Designing an antibody Fv against an ArnR1-like winged helix protein

A phenylalanine just beyond the end of a helix was the landmark of this site on the target, an ArnR1-like winged helix-turn-helix domain-containing protein. On one side of it lay a largely hydrophobic helical surface, and on the other a loop rich in glutamate. All structures and binding effects described here came from computation, with nothing measured at the bench.

Target sequence: MRRSKLEMYIDILEVLSMKGPLKLTHIMYRSNVNCNVLKDQLEFLIKNNMVEERILRREKIVYAISQRGITVLKTFREIKSVFPEEESNQLPPL

Starting Fv: VH: QVHLVQSGSELKKPGASVKVSCKASGYTSNTKFIKWVRQAPGQGLEWMGWIFPLIGVGAYAQGFTGRFVFSLDTSVDTAFLEISSLKTEDTGIYYCATVLYTTSSSSSDDIKISEVWGRGTLVTVSS VL: QSVLTQPPSASGTPGQSVNISCSGSSSNIGNRYVYWYQQLPGTAPKLLIYRNNNRPSGVPDRFSGSKSDTSASLAISGLRSEDEADYYCATYLNGFFRQLFGGGTKLTVL

Co-folded model of the target and the binder:
């Protein structure tokens, strides 16, 4: 079954939370989202202050999870622990 | 305490649109998601999807990914369901429900879940 | 497709017990929490049982849930006429992103 937009947003936030700031191509590989879709998804996350676009030296662009993004992710992890996929597959505590 | 007030009955013709509202009184930050459930006359409950207030994005059940749109206006604590291109088979009662839970700091066995349901909005689609 | 199967009807007499069954598969009831809803005539559904056998505040302890293998059961002891309602079992699929309802059971209290 294909991932919903919501699932893709959460997967992107998970990747950035675990790996720290990443370039577009690294997010693409780790979240398994193609380039065109990922650009649209990042645009939404940036507009909603869940992801920050950072310009490093030599004009390199990386994307980092914001404090609001961390809050969203923690809330989803909590919901998954209350409504787990399987009785034995509970998520870690928040 | 959360209380949901849904908009009144709607009588529509095929091809029209309808927008059902679900206003919370006493909304709290504890509202985690809002679900929409349809019940056709004399039939069982059918889950339509969720909207997640924290980011304002819905997830839709298969069969509800086209003509059905969930939205949220946080300035007035109101969720909306919009149905376009109405068909006679869209006739039914549409419920909104907010899902609440609490957890203990030390044990998953202390999870408490509750739901608050609106009274439902009857939508009748008839030529 | 996942399906939760309930008998279309059940009946009992005041003061007795009744069980309402919900049959599924290893991919729904077998490894997932079961929820039960009560819908009194002309009213919205109400959450009756969550996570197999827990009652929300305000639900009397004469309502209880259980499951074994790929089946779940709602037990109602001390049956009352006001228990006459439709009862639905449910599970969440794909985590919390999908909810699956059973077809419902109409309970008649004679």

Numbering runs sequentially along each chain. Antibody residues are marked heavy-chain or light-chain, and unmarked residues belong to the target. Each variant was made from the best design so far, called the template.

At the start, Phe83 was surrounded by heavy-chain Phe33, Val99, Tyr101 and Ile113 and light-chain Tyr92. CDR-H2 covered the helices around Leu6 and Val72, while the light chain made polar contacts with Glu85 and Glu87.

After heavy-chain F33M/I113M and light-chain N94G/F97M, the binder was predicted to hold the target more tightly than the starting design did. Light-chain residue 97, in CDR-L3, moved from Phe76 to Ile79 and Phe83, which heavy-chain Met33 also touched. Flexible methionines may have fitted better around Phe83, though no edit was tested alone. This variant became the template.

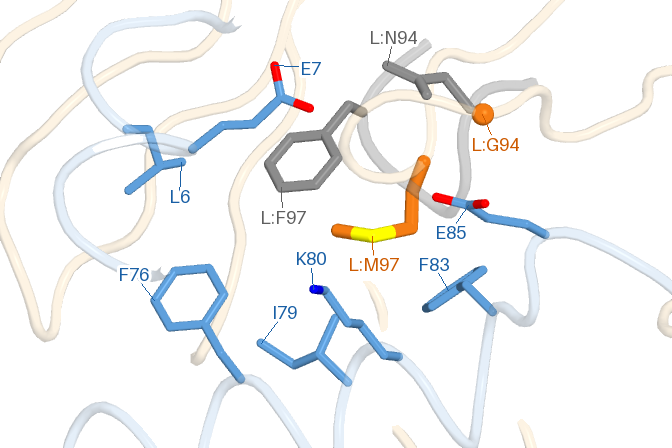
Light-chain N94G/F97M near Phe76, Ile79, Phe83 and Glu85, with old side chains gray, new ones orange and target residues blue. Throughout, dashed lines are the polar contacts of just the one model drawn; the discussion ignores those that don't recur across predictions.

The variant with heavy-chain Y101W/T103I/I111V and light-chain R32N was predicted to associate about as readily as the template. In CDR-H3, the tryptophan kept the hydrogen bond to Glu78 and added Ile79, and the new isoleucine reached Glu78 and Val82. Light-chain bonds to the backbones of Glu85 and Val82 disappeared, perhaps cancelling those gains. The template stayed.

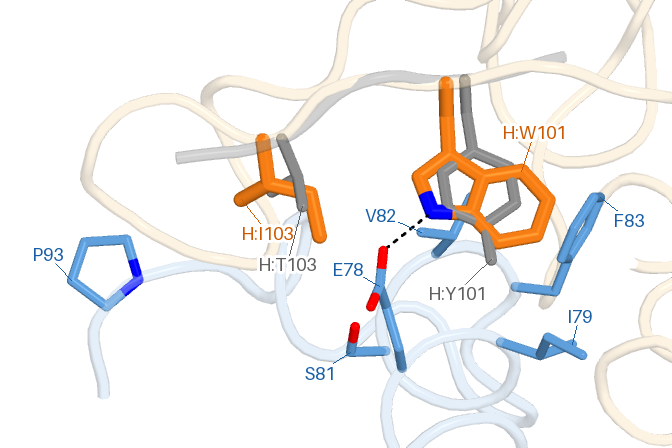
Heavy-chain Y101W/T103I beside Glu78, Ile79, Val82 and Phe83.

Introducing heavy-chain K32T/G58S/Y101I and light-chain N31D sharply decreased predicted affinity. Glu78 lost both its salt bridge to heavy-chain Lys32 and its hydrogen bond to heavy-chain Tyr101. Light-chain Asp31 gave up the backbone bond with Glu87, and the pose shifted. Removing one glutamate's partners while placing an acid near others was plausibly costly, and the edits were dropped.

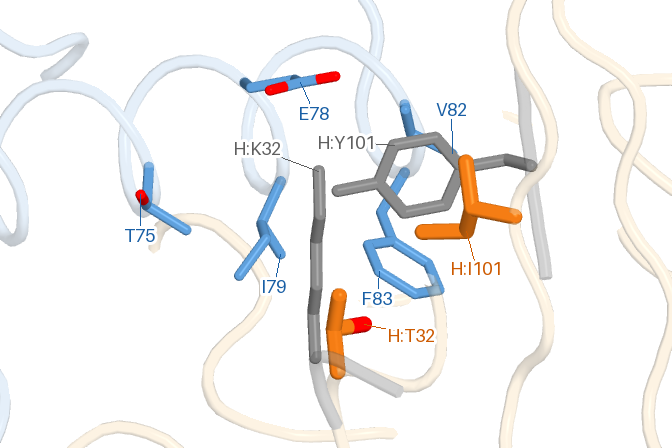
Heavy-chain K32T/Y101I with Thr75, Glu78, Ile79 and Val82.

Heavy-chain S104A with light-chain Y33V/R51Y/G94N was, by prediction, probably a neutral change. Light-chain Tyr51 preserved the arginine's bond to the Val82 backbone, light-chain Asn94 bonded to Glu7, and light-chain Asn31 switched from Glu87 to Glu86. The acidic loop seemed able to trade one arrangement for another. Nothing was carried forward.

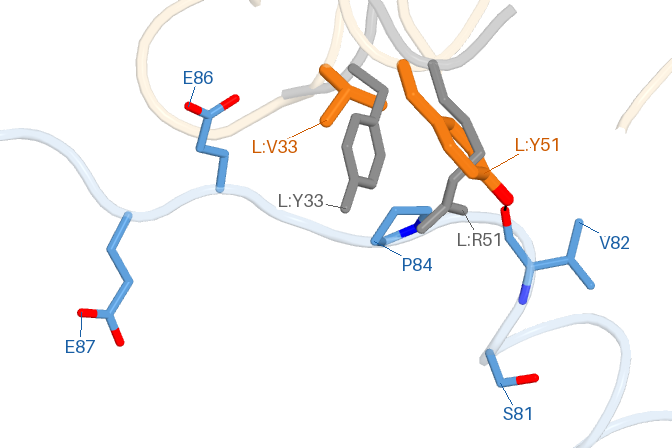
Light-chain Y33V/R51Y near Val82, Pro84, Glu86 and Glu87.

After heavy-chain L54A/V99I and light-chain R32K/F96L, the modelled binder held on about as tightly as the template, which was retained. The alanine lost Arg68, Thr71 and Val72, the leucine let go of Phe76 and Lys80, and light-chain contacts with Glu87 fell away. The contacts did not explain why these losses were tolerated.

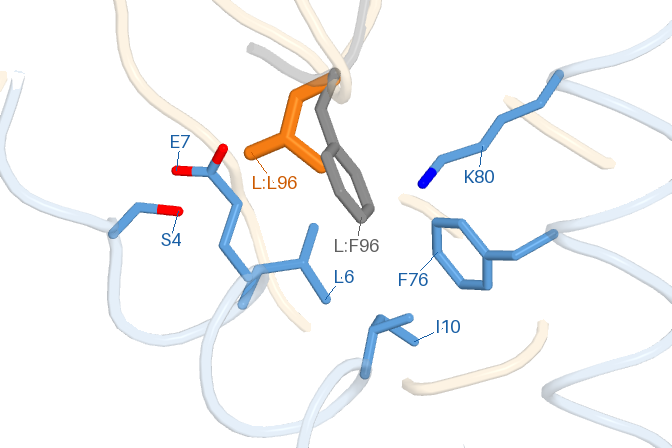
Light-chain F96L among Leu6, Glu7, Phe76 and Lys80.

The variant carrying heavy-chain S107Y and light-chain G30L/G95I was expected to associate about as readily as the template. Neither the tyrosine nor the leucine found a lasting partner, and the isoleucine merely rested against Glu85. Bulk added away from the hydrophobic surface apparently offered little, and it was not kept.

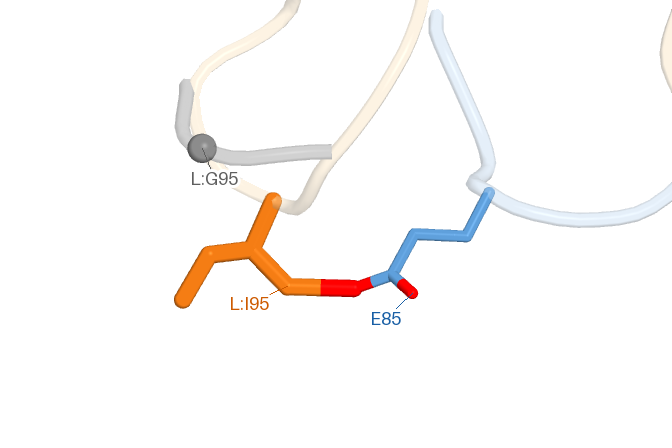
Light-chain G95I beside Glu85, with the old binder laid onto the new pose.

Introducing heavy-chain F52Y/S108R and light-chain N31Q/G95N lowered computed affinity. Heavy-chain Tyr52 touched Leu6, Phe76 and Ile79 as the phenylalanine had, but brought a hydroxyl into nonpolar surroundings. The pose shifted, and light-chain hydrogen bonds to Glu85 and Glu87 were lost. Either effect could have contributed, and the template stood.

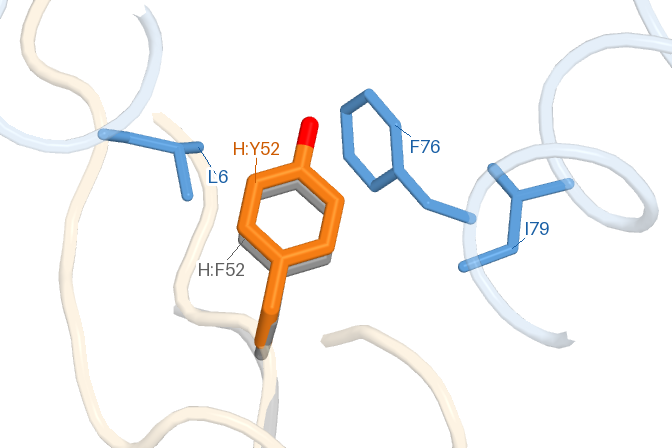
Heavy-chain F52Y against Leu6, Phe76 and Ile79.

Heavy-chain V99I/Y101M/M113W with light-chain N31R gave what the predictions marked as probably a worse binder. The methionine touched only Val82, and Glu78 again lost its hydrogen bond and salt bridge as the pose moved. The light-chain arginine only grazed Asn89, finding no glutamate to pair with despite its charge. This variant was set aside.

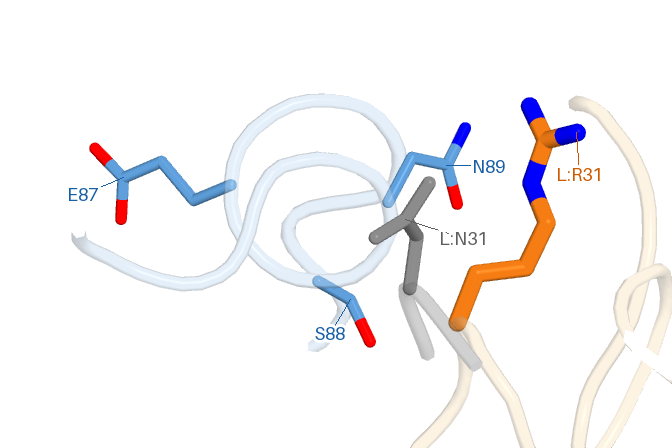
Light-chain N31R near Glu87, Ser88 and Asn89.

After heavy-chain M33I/P53V/Y101W and light-chain R98Y, the binder was predicted to grip more tightly than the template. Heavy-chain Trp101 kept the Glu78 hydrogen bond and spread onto Ile79 and Phe83, as suits an indole with both a donor and a broad face. Heavy-chain Ile33 touched only Ile79, while the unedited heavy-chain Trp50 gained Leu6 and Ile79. Since heavy-chain Y101W had also appeared in a neutral variant, the accompanying edits probably mattered. The whole set formed the new template.

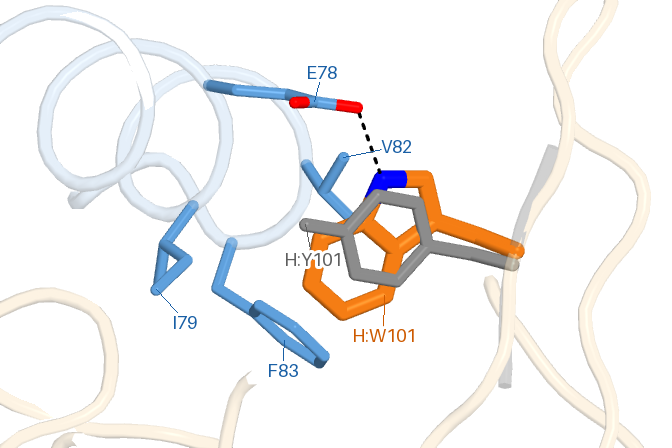
Heavy-chain Y101W with Glu78, Ile79, Val82 and Phe83.

The variant with heavy-chain W101M and light-chain G94H/F96L was computed to associate far less readily than the template. Methionine retained Val82 but surrendered Glu78, Ile79 and Phe83, although the light-chain leucine picked up Ile79. Losing both ring and donor was the likeliest cause, in line with the earlier aliphatic replacements there. The edits were discarded.

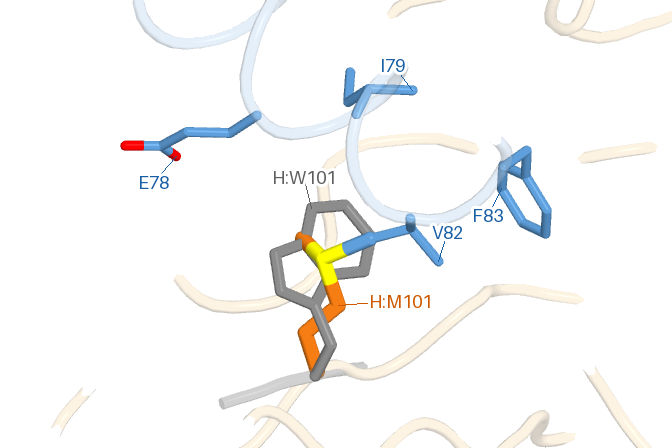
Heavy-chain W101M with Glu78, Ile79, Val82 and Phe83.

Introducing heavy-chain L54F and light-chain G94S/F96Y decreased predicted affinity. The phenylalanine kept the backbone bond to Arg68 but lost Val72, and the tyrosine left Phe83 for Phe76. Heavy-chain Trp50 also traded Leu6 and Ile79 for Phe83, suggesting that CDR-H2 sat less well on the helices. The template was unchanged.

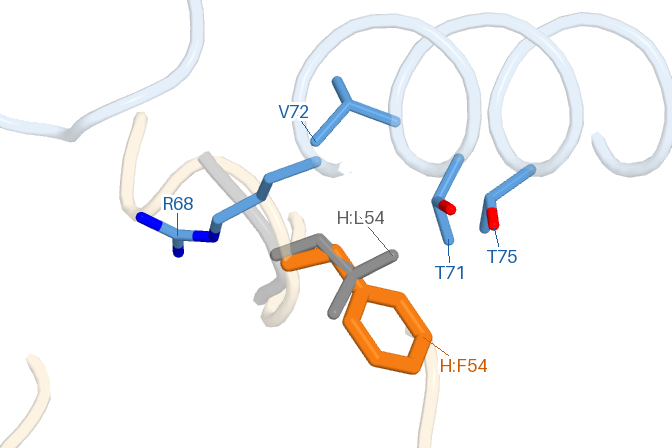
Heavy-chain L54F beside Arg68, Thr71, Val72 and Thr75.

Heavy-chain I55Y/V57L/D109K with light-chain N52H made, by computation, probably a much worse binder. Heavy-chain Ile55 had lain against Leu6, Tyr9, Met50 and Val72, whereas tyrosine reached only Met50 and Val72. The leucine kept the valine's partners, and the light-chain histidine bonded to Glu86 in place of Glu87. The enlarged CDR-H2 tip may have fitted poorly, and none of this was kept.

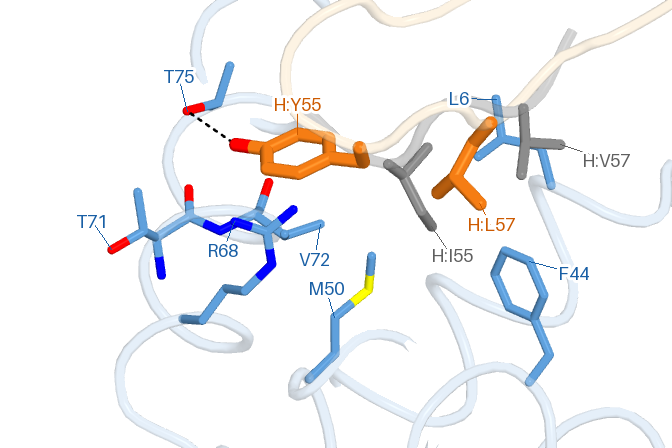
Heavy-chain I55Y/V57L among Leu6, Phe44, Met50 and Val72.

After heavy-chain V57Y and light-chain Y92I/F96M, the binder was expected to hold on far more loosely than the template. The tyrosine lay along Lys5 and Leu6, abandoning the valine's contacts with Tyr9 and Phe44, as though too large for that spot. Heavy-chain Ile55 lost Leu6 and Tyr9, and light-chain Met96 came off Phe83. The variant went no further.

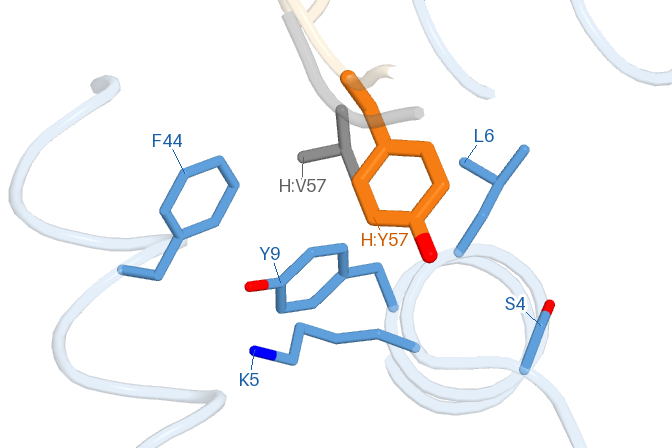
Heavy-chain V57Y near Lys5, Leu6, Tyr9 and Phe44.

The variant bearing heavy-chain I33M/T103I/I111V and light-chain G94N was predicted to associate less readily than the template, and was dropped. Methionine in CDR-H1 regained Phe83, yet heavy-chain Trp50 lost Leu6 and Ile79, and heavy-chain Phe52 lost Val72. Those contacts had arrived together with heavy-chain Ile33, so its branched side chain may have helped position its neighbours.

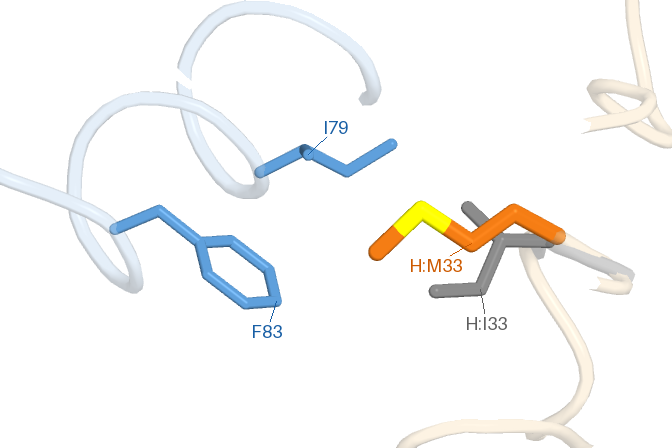
Heavy-chain I33M beside Ile79 and Phe83.

Introducing heavy-chain I33L and light-chain N31A/G94R reduced modelled affinity. Leucine still touched Ile79, but heavy-chain Trp50 again lost Leu6 and Ile79, and heavy-chain Trp101 lost Phe83. The alanine's backbone bonded to Glu86 instead of Glu87, and a new salt bridge from the arginine to Glu7 did not rescue the variant. Shape seemed to matter at heavy-chain position 33, and the template stayed.

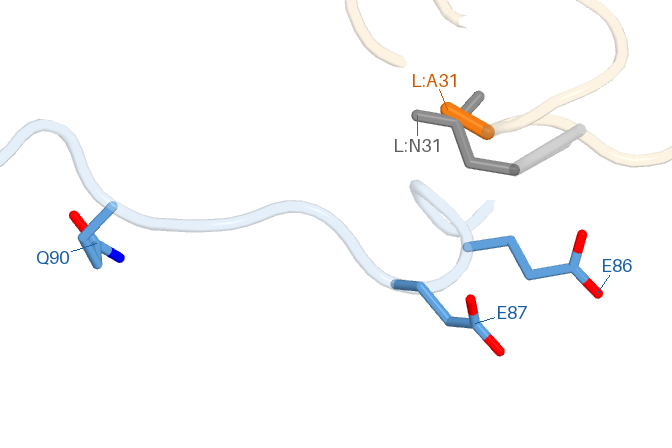
Light-chain N31A near Glu86, Glu87 and Gln90.

Heavy-chain I55Y/V57I with light-chain Y92F/G95A was, on prediction, probably a far poorer binder. The new tyrosine lost Tyr9 and the new isoleucine lost Leu6, while light-chain Phe92 stayed on Phe83. These modest changes did not explain so large a fall, though crowding at the CDR-H2 tip was again plausible. The edits were left behind.

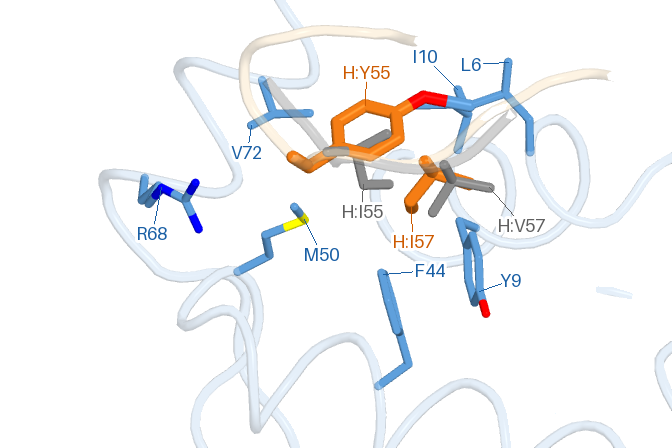
Heavy-chain I55Y/V57I among Leu6, Tyr9, Phe44, Met50 and Val72.

After heavy-chain G58P/I111V and light-chain F96I, the binder was computed to hold the target more tightly than the template. Light-chain Ile96 spanned Ile79 and Phe83, where phenylalanine had met only Phe83, and heavy-chain Ile33 gained Phe83 too. The proline only brushed Leu6 but may have stiffened CDR-H2. The valine eased off Val82 and heavy-chain Ile55 lost Leu6 and Tyr9, so contacts gave only a partial explanation. This variant became the template.

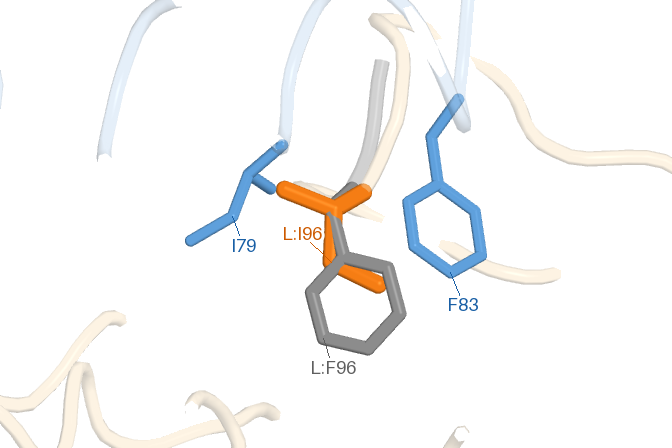
Light-chain F96I against Ile79 and Phe83.

The variant with heavy-chain F52W/I55V/S108F and light-chain R32H was predicted to associate far less readily than the template. The tryptophan added Ile10, the valine added Phe44, and the phenylalanine settled on Glu78, Ser81 and Val82. However, heavy-chain Ile33, Trp50 and Leu54 lost Ile79, Phe76 and Thr71, respectively. The bulkier ring in CDR-H2 may have displaced its neighbours, and the edits were not adopted.

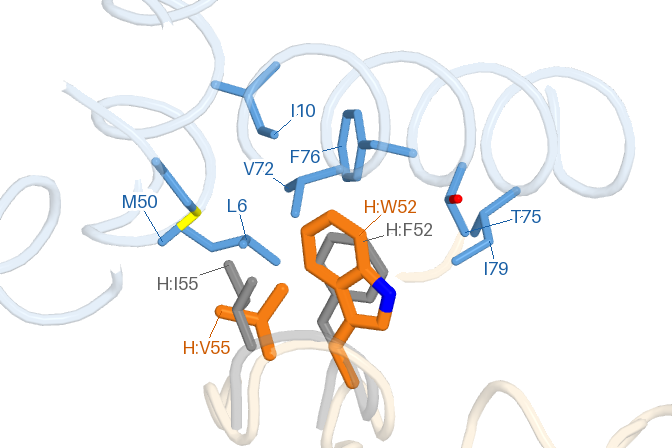
Heavy-chain F52W/I55V among Leu6, Ile10, Met50, Val72 and Phe76.

The best design overall therefore carried heavy-chain F33I/P53V/G58P/Y101W/I111V/I113M and light-chain N94G/F96I/F97M/R98Y. It was predicted to bind far better than the start, with a confidently modelled interface.

Final Fv: VH: QVHLVQSGSELKKPGASVKVSCKASGYTSNTKIIKWVRQAPGQGLEWMGWIFVLIGVPAYAQGFTGRFVFSLDTSVDTAFLEISSLKTEDTGIYYCATVLWTTSSSSSDDVKMSEVWGRGTLVTVSS VL: QSVLTQPPSASGTPGQSVNISCSGSSSNIGNRYVYWYQQLPGTAPKLLIYRNNNRPSGVPDRFSGSKSDTSASLAISGLRSEDEADYYCATYLGGIMYQLFGGGTKLTVL

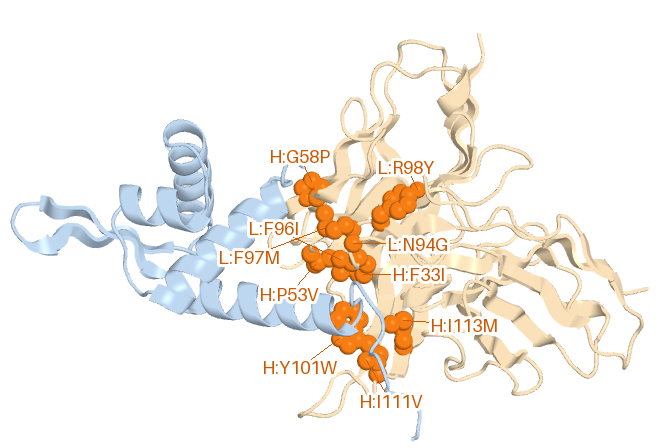
The final complex, with the target pale blue, the binder pale orange and side chains that differ from the start as orange spheres.

Because edits always came in groups, the preferences at single positions remained inferences. The predictions favored close hydrophobic packing around Ile79 and Phe83, supplied by heavy-chain Ile33, Val99 and Met113 and light-chain Tyr92 and Ile96. At heavy-chain position 101 they favored an aromatic able to hydrogen bond to Glu78, tryptophan or tyrosine, over methionine or isoleucine. Against the helices they favored heavy-chain Phe52 alongside the compact, branched heavy-chain Ile55 and Val57. Every variant that enlarged any of those CDR-H2 residues was predicted to bind worse.

Along the acidic loop, the favored design kept polar partners in light-chain Asn31, Arg32, Asn52 and Lys67. Some rearrangement was tolerated there, but every variant replacing light-chain Asn31 lost predicted affinity. The changes to avoid, on these predictions, were replacing that asparagine, leaving Glu78 without a partner, and adding bulk where CDR-H2 already fitted.